Nonpolar side chains, charged groups and exposed strand backbone lay side by side on the target, a YrhB domain-containing protein from Actinomycetes. The problem for an antibody Fv was to cover the nonpolar surface while giving new partners to any polar groups it took out of water.

The target sequence, possibly one domain of the protein, was: MILRDAWHRAQEMLDSTIRVRHPVEIVICAVVEHETAWAFAYNTRPFLENADFLAGLVGNGPVVVPKNGDSPFLASSARPILEQLDQLDQLASEA

The starting Fv was: VH: QVQLVQSGAEVKKPGSSVKVSCKASGGDFDIFRYSWVRQAPGQGLEWMGSILLMEGLKNYAQKFQGRVTITADESTSTAYMELSSLRSEDTAVYYCARDVSYYAAHWGQGTLVTVSS VL: DIQMTQSPSSVSASVGDRVTITCRASQGVLNNLNWYQQKPGKAPKLLIYAASRLQSGVPSRFSGSGSGTDFTLTISSLQPEDFATYYCQQTFLLYTFGQGTKVEIK

The predicted pose of the binder on its target:
């Protein structure tokens, strides 16, 4: 899976989840590459452009798009995304 | 291979503007974030701002808000930084960098901008 | 903007010494912290990202640690080619560089 395809899948995930019923525009603000997945950070445009913390999302984890074609998912915000992906790869290799 | 090639050195008078270009190779130009970082002679690195073209997302450091404009042109894979109302303290090397994973692994060669009367 | 303060401003050390550089953020940045090396006349070179992850091609004598507000770059055994200025950078909210630490070979 190439980055542009993963980006589109991340946008579709946002459209069907976080953007549903959210009144403020939500945009992808960063791409994180891991060996087995891409991760996409996002927040509201006012937060990202103007530091408007009242408009910002809280507790939102990134969208993960596995390179193998598995379904995208929302990761936890509780731990750094690269550590989460390392752990998932380790668990998969042990199965 | 990603290469970032910047426009040549410029000499400017106080009060004028400068526009530095940064041409990227390697595809997917509109998905990546491009940052501008400057360094005055003998001084540290200063992040000026960034653009992520696909989302139309622009960010500027507080210090440069109102004087810097960052744009990009997907058709030429080129990012631009324009700094207005130039002063002598704006004399610096201006770098562009491509930011993939919250870090800048690819940097342009730098563009010296000298502001003098 | 989040302020990043590096310490020390400069260090003079011998080849083989362990060198430690610290970086403190004015507010928590999780692990969104990078370290760069810059030699005179050159663009910065990424060493460490995500606080502790080593960039491809960077020697293993470089390591990073920390989270939140306090971060450390360590050079376990200083080499002649490590003479440079080192910068931390937070990427949690906007991007901010530390003021730099110049490492000089004694």
């Amino acid at each position: 899976m190439i980055l542009r395809d993963a980006w589109h899948r991340a946008q579709e995930m946002l459209d069907s989840t976080i953007r549903v019923r959210h009144p403020v525009e939500i945009v992808i603000c960063a791409v994180v590459e891991h060996e087995t997945a891409w991760a996409f950070a996002y927040n509201t445009r006012p937060f990202l452009e103007n530091a408007d913390f009242l408009a910002g999302l809280v507790g939102n984890g990134p969208v993960v798009v596995p390179k193998n074609g598995d379904s995208p998912f929302l990761a936890s915000s509780a731990r750094p995304i690269l550590e989460q992906l390392d752990q998932l790869d380790q668990l998969a290799s042990e199965a | 291979q990603v290469q970032l090639v910047q426009s040549g050195a410029e000499v400017k008078k106080p009060g004028s503007s400068v526009k530095v270009s940064c041409k990227a190779s390697g595809g997917d130009f509109d998905i990546f974030r491009y940052s501008w970082v400057r360094q005055a002679p003998g001084q540290g690195l200063e992040w000026m701002g960034s653009i992520l073209l696909m989302e139309g997302l622009k960010n500027y450091a507080q210090k440069f808000q109102g004087r810097v404009t960052i744009t990009a042109d997907e058709s030429t894979s080129t990012a631009y930084m324009e700094l207005s109302s130039l002063r002598s303290e704006d004399t610096a090397v201006y770098y562009c960098a491509r930011d993939v994973s919250y870090y800048a692994a690819h940097w342009g060669q730098g563009t010296l901008v000298t502001v003098s009367s | 903007d989040i302020q990043m303060t590096q310490s020390p401003s400069s260090v003079s050390a011998s080849v083989g010494d362990r060198v430690t550089i610290t970086c403190r953020a004015s507010q928590g940045v999780l692990n969104n912290l990078n370290w760069y090396q810059q030699k005179p006349g050159k663009a910065p070179k990424l060493l460490i990202y995500a606080a502790s992850r080593l960039q491809s091609g960077v020697p293993s004598r470089f390591s990073g640690s920390g989270s939140g507000t306090d971060f450390t770059l360590t050079i376990s055994s200083l080499q002649p080619e490590d003479f440079a200025t080192y910068y931390c950078q937070q990427t949690f909210l906007l991007y901010t560089f530390g003021q730099g630490t110049k490492v000089e070979i004694k």

HC and LC mark the antibody's heavy and light chains, and numbering is sequential along each chain shown. All structures and binding outcomes were computer predictions, not measurements. Each variant was made from, and compared with, the working design, meaning the best so far.

HC E55Y, in CDR-H2, was disfavored by the calculation. Like glutamate, tyrosine hydrogen-bonded to target Q11 and the I28 backbone, but it did not lie against W7. HC I31, G56 and L57 each lost a contact too, suggesting that the bulky ring disturbed the surrounding fit.

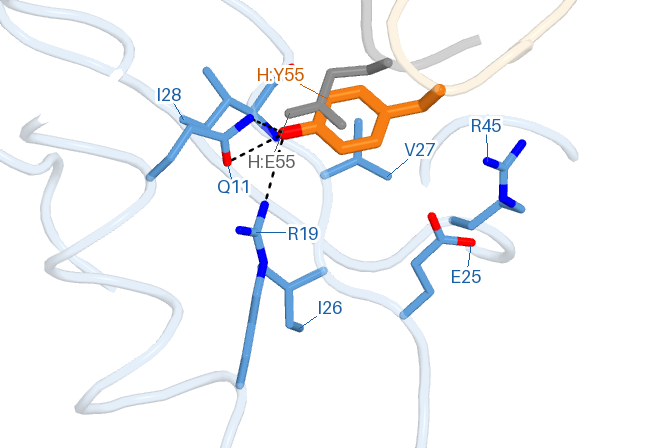
HC E55Y, with the old side chain gray, the new one orange, and target residues including Q11, V27 and I28 blue. Throughout, dashed lines are the polar contacts of just the one model drawn; the text goes by what most predictions agree on, which may be fewer bonds.

LC L94I, in CDR-L3, left the modelled interaction about the same. Leucine had only grazed target L48 and isoleucine made no lasting contact, so little seemed to be at stake. Neutral mutations, like damaging ones, were not carried forward.

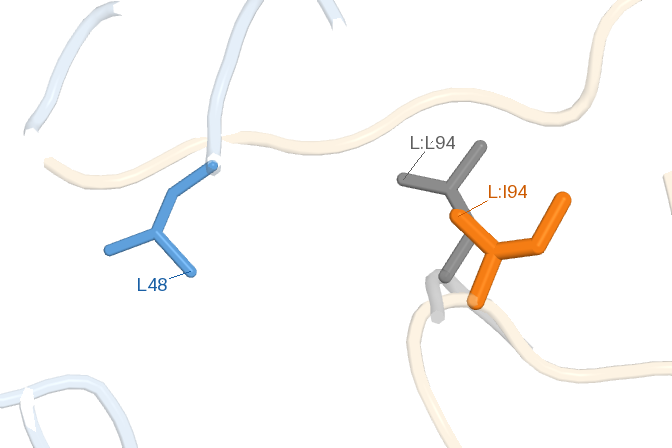
LC L94I beside target L48.

HC E55P was predicted to be tolerated. Proline kept the contact with target V27 and the backbone hydrogen bond to R45, but gave up W7, Q11 and I28. The glutamate's side-chain hydrogen bonds apparently brought little net gain, perhaps because they only replaced bonds to water.

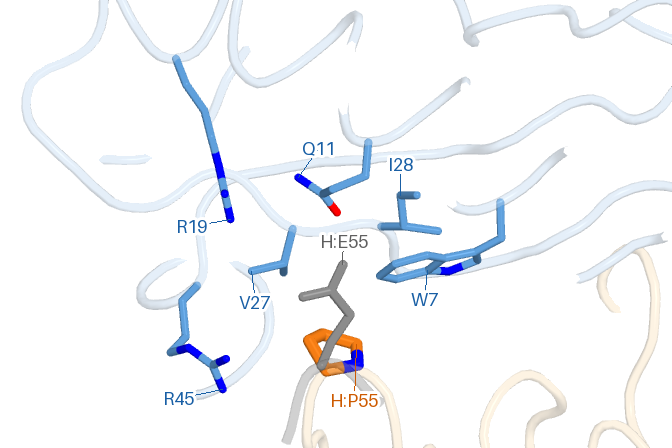
HC E55P with target W7, Q11, V27, I28 and R45.

With HC D28G, in CDR-H1, the modelled interaction got weaker. Aspartate had formed a salt bridge with target R4, which glycine scarcely reached. New contacts from HC L52 and V100 did not compensate. The lost charge pair was a likely cause, although glycine may also have loosened the loop.

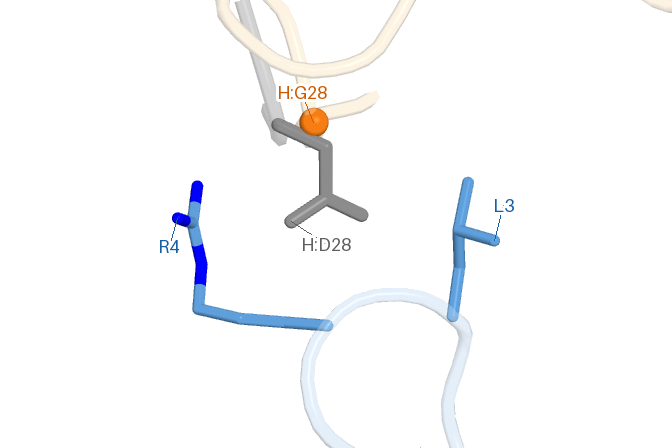
HC D28G near target L3 and R4.

HC G56L, in CDR-H2, scored about level with the working design. Both residues hydrogen-bonded to target R45 through their own backbone, and the added side chain found no partner.

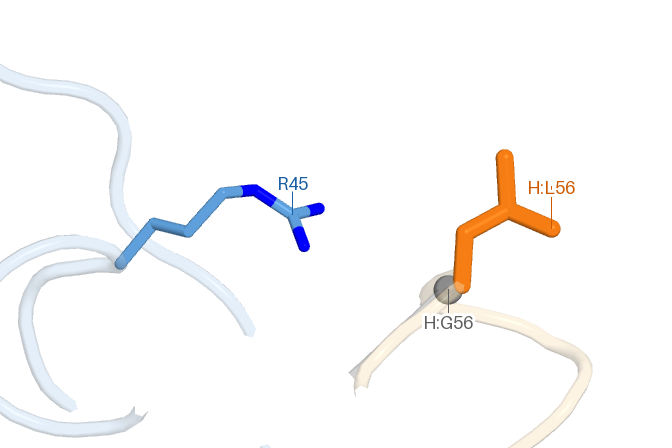
HC G56L beside target R45.

LC R53L, in CDR-L2, made little difference to predicted binding. Arginine had rested on target L82 and paired with D86, whereas leucine merely brushed P80, L82 and E83. Either that salt bridge was worth little, or a new contact between LC F92 and target F47 offset its loss.

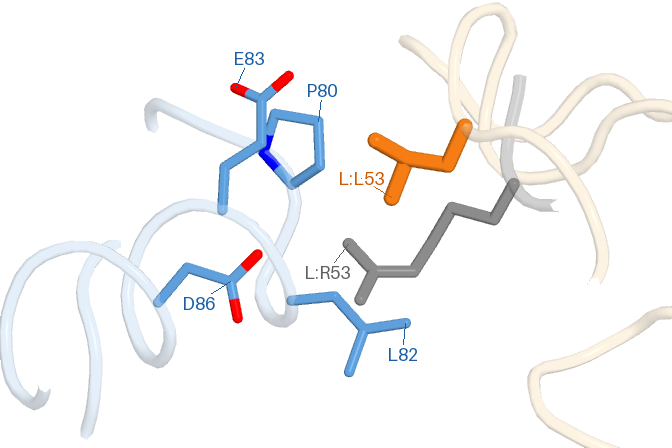
LC R53L with target P80, L82, E83 and D86.

HC K58Y, in CDR-H2, was neither favored nor disfavored by the calculation. Despite their opposite charges, lysine had made only glancing contact with target E49, and tyrosine engaged nothing steadily.

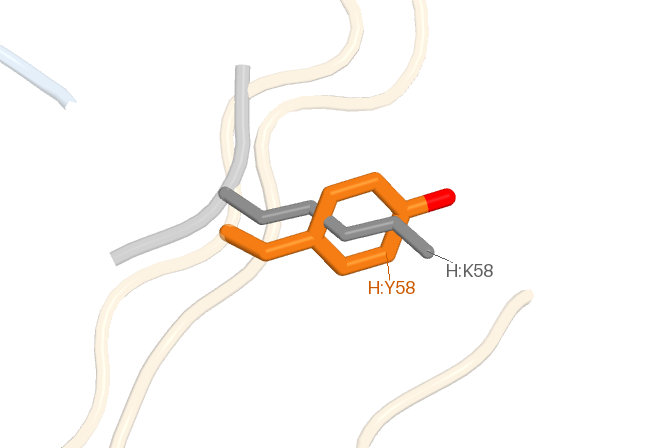
HC K58Y, with no target residue close enough to be drawn.

HC L57V, in the same loop, was less likely to bind, by the model. Leucine had nestled against target C29, L48 and E49. Valine, one carbon shorter, only skimmed V27, R45, L48 and E49, and probably lacked the reach to fill the space.

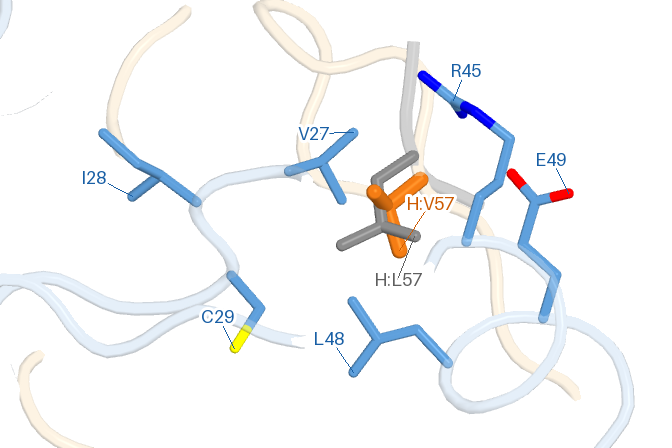
HC L57V among target V27, C29, R45, L48 and E49.

HC L57K scored far below the working design. The model could not place this antibody reliably, so no new contacts could be compared with leucine's. A plausible explanation was the cost of burying a positive charge where a hydrocarbon had met target C29 and L48.

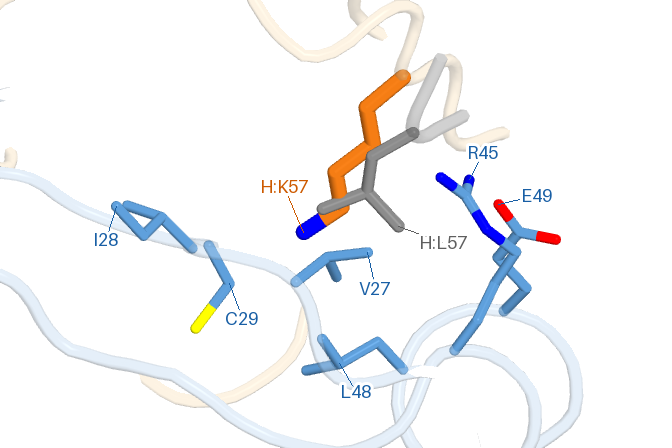
HC L57K with target C29, L48 and E49.

HC D30F, in CDR-H1, was predicted to be damaging. The salt bridge to target R4 gave way to simple packing against it. Although HC E74 picked up a bridge to that arginine, contacts elsewhere with target W7, R45 and F47 disappeared. As at HC 28, a small acid seemed well suited to this basic partner.

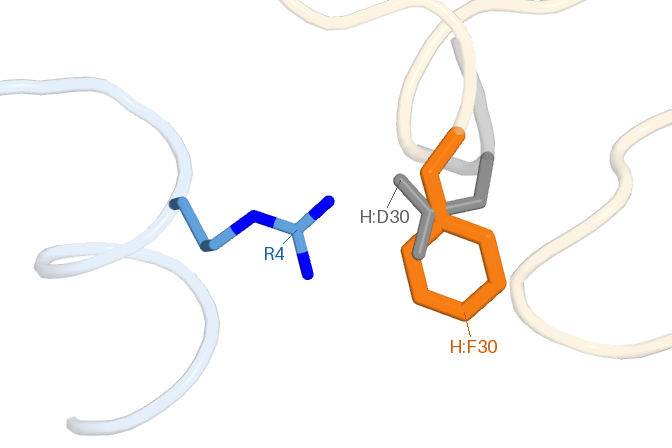
HC D30F beside target R4.

HC F32S, also in CDR-H1, was about as likely to bind as the working design, by the model. The ring's contact with target L3 vanished and serine made none, while HC L52 gained one with target W7. HC I31 still covered target L3, which may have made the ring dispensable.

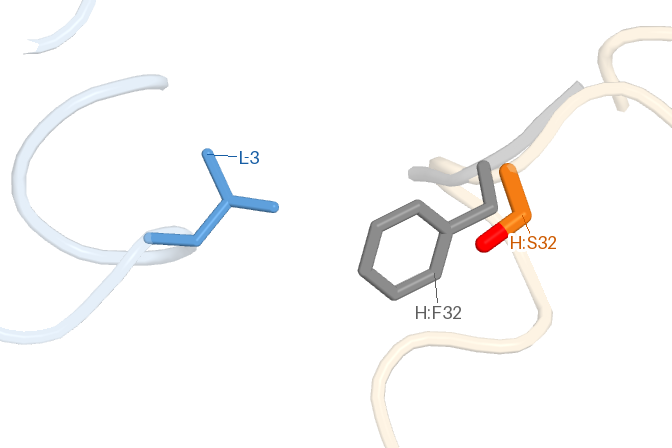
HC F32S beside target L3.

The calculation disfavored HC R33D, at the next position. Arginine had donated a hydrogen bond to the backbone of target C29, whereas aspartate held no steady contact. The bond from HC N59 to target L48 and the contact of LC L93 with target F47 also went. These losses could not be separated from the effect of reversing the charge.

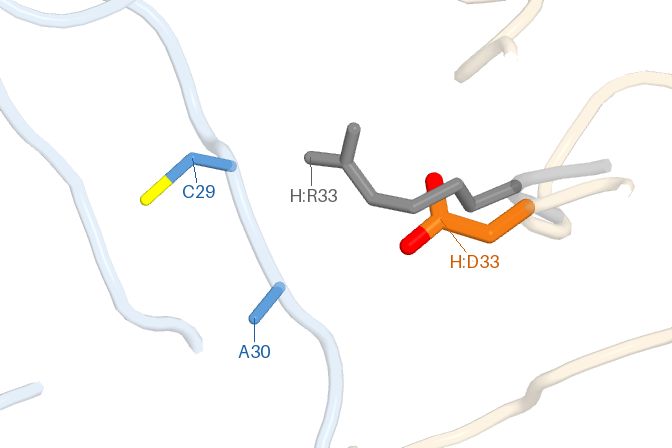
HC R33D near target C29 and A30.

HC L57I weakened the modelled interaction. Isoleucine kept target L48 and reached V27 but lost C29 and E49, while HC E55 lost its contact with target W7 and its bond to the I28 backbone. Since the two side chains are isomers, the result pointed to shape: branching next to the backbone seemed to fit less well.

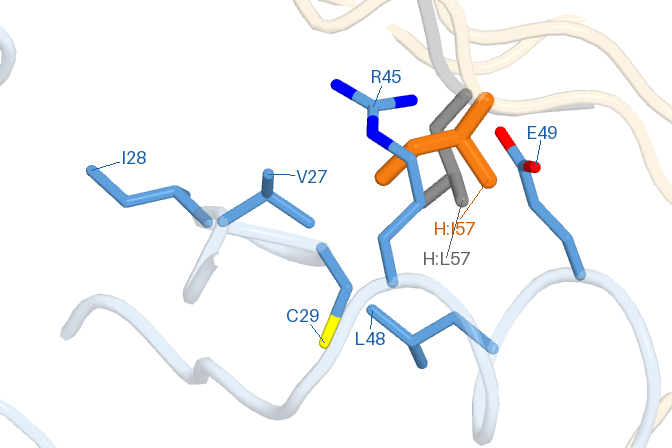
HC L57I among target V27, C29, L48 and E49.

HC L57E scored below the working design. Glutamate still lay against target L48 and E49, but no longer C29. Its carboxylate was probably costly in a partly nonpolar niche beside another acid. Together, the substitutions here suggested a need for both leucine's shape and its lack of charge.

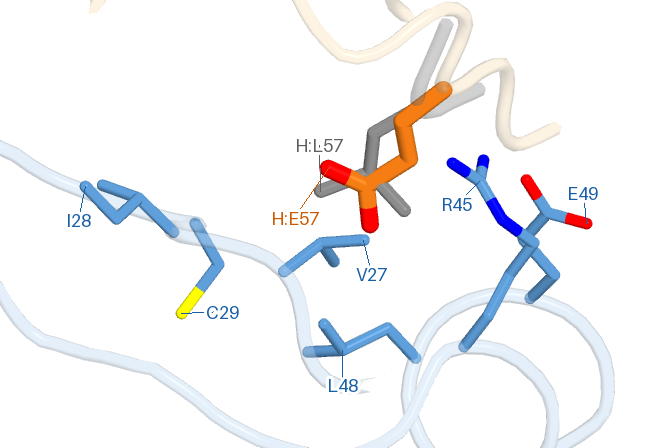
HC L57E with target C29, L48 and E49.

LC N31K, in CDR-L1, was predicted to be neutral. Lysine preserved the contact with target P80 and added a salt bridge to E83. The attraction may only have repaid the cost of desolvating and immobilizing a flexible side chain.

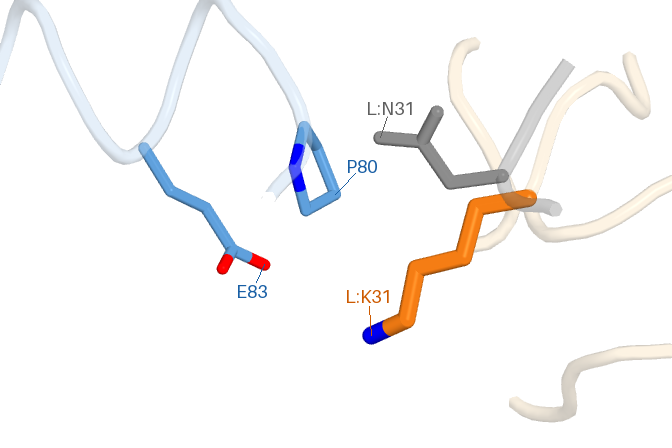
LC N31K near target P80 and E83.

HC I31W, in CDR-H1, made binding less likely, by the model. Isoleucine had fitted against L3, R4 and W7 on a target helix, and tryptophan retained only L3 and W7. The salt bridge from HC D30 to target R4 broke, and HC G56 and LC Y49 lost contacts, as though the large indole had shifted the antibody.

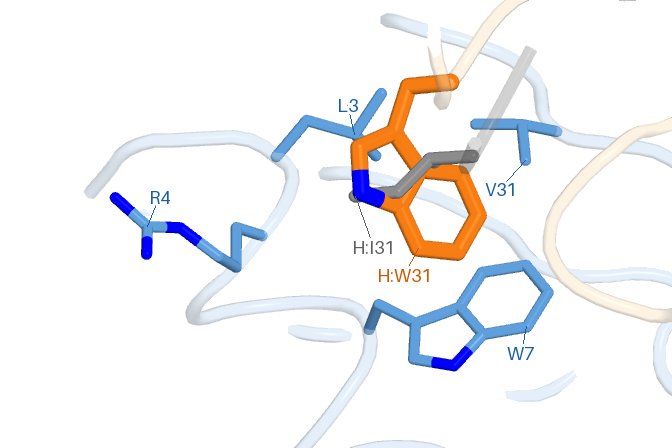
HC I31W with target L3, R4, W7 and V31.

HC A104R, in CDR-H3, was predicted to be advantageous. Alanine had made no stable contact, but arginine was long enough to form a salt bridge with target E33, a strand residue that had lacked a partner. HC L52 and E55 gained contacts with target W7, HC V100 replaced HC F32 against target L3, and LC Y49 left target L82. The new charge pair probably helped, as may these rearrangements. This variant became the working design.

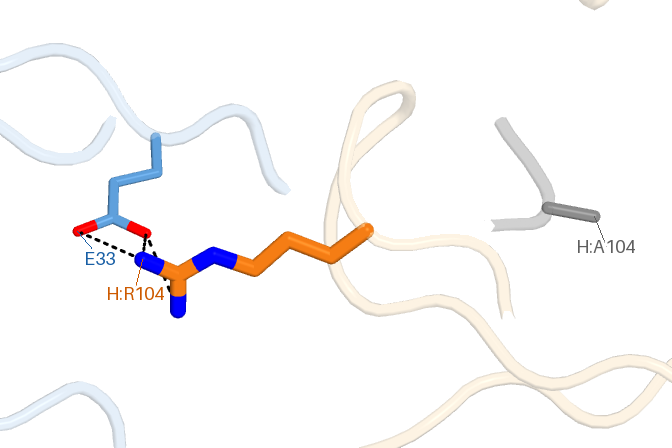
HC A104R beside target E33, with the old binder laid onto the new pose.

With HC N59R added in CDR-H2, the modelled interaction got stronger. Arginine kept asparagine's hydrogen bond to the backbone of target L48 and also packed against that residue, plausibly through its longer aliphatic stem. HC L57 gained target V27 and HC S101 gained target E33, although HC R33 lost its bond to target C29. The extra packing apparently outweighed that loss, and the mutation was kept.

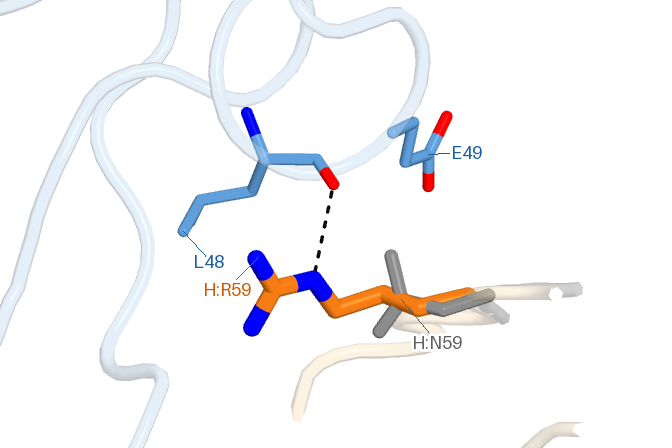
HC N59R near target L48 and E49.

The best design overall was HC A104R/N59R, which scored far above the starting Fv and had a confidently predicted interface.

Its sequence was: VH: QVQLVQSGAEVKKPGSSVKVSCKASGGDFDIFRYSWVRQAPGQGLEWMGSILLMEGLKRYAQKFQGRVTITADESTSTAYMELSSLRSEDTAVYYCARDVSYYRAHWGQGTLVTVSS VL: DIQMTQSPSSVSASVGDRVTITCRASQGVLNNLNWYQQKPGKAPKLLIYAASRLQSGVPSRFSGSGSGTDFTLTISSLQPEDFATYYCQQTFLLYTFGQGTKVEIK

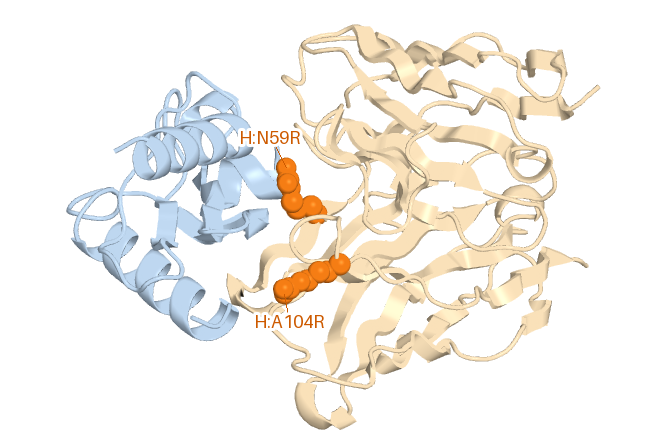
The final complex, with the target pale blue, the binder pale orange and the side chains of HC A104R/N59R as orange spheres.

The predictions favored a binder that held this target mainly through its heavy chain. In CDR-H1, they favored aspartates at HC 28 and 30 facing target R4, a compact nonpolar residue at HC 31 against target L3, and arginine over aspartate at HC 33. In CDR-H2, where HC L52 and M54 covered target W7, they favored leucine at HC 57 against target C29 and L48, and arginine at HC 59 to combine a hydrogen bond with packing. In CDR-H3, where HC S101 bonded backbone to backbone with target V31, they favored a long positive side chain at HC 104 for target E33.

The calculations disfavored large aromatics at HC 30, 31 and 55, removal of the side chain at HC 28, and β-branched or charged residues at HC 57, above all lysine. They were largely indifferent to the light-chain mutations tried, even those that made or broke a salt bridge, so the predicted value of a charge pair appeared to depend on where it sat.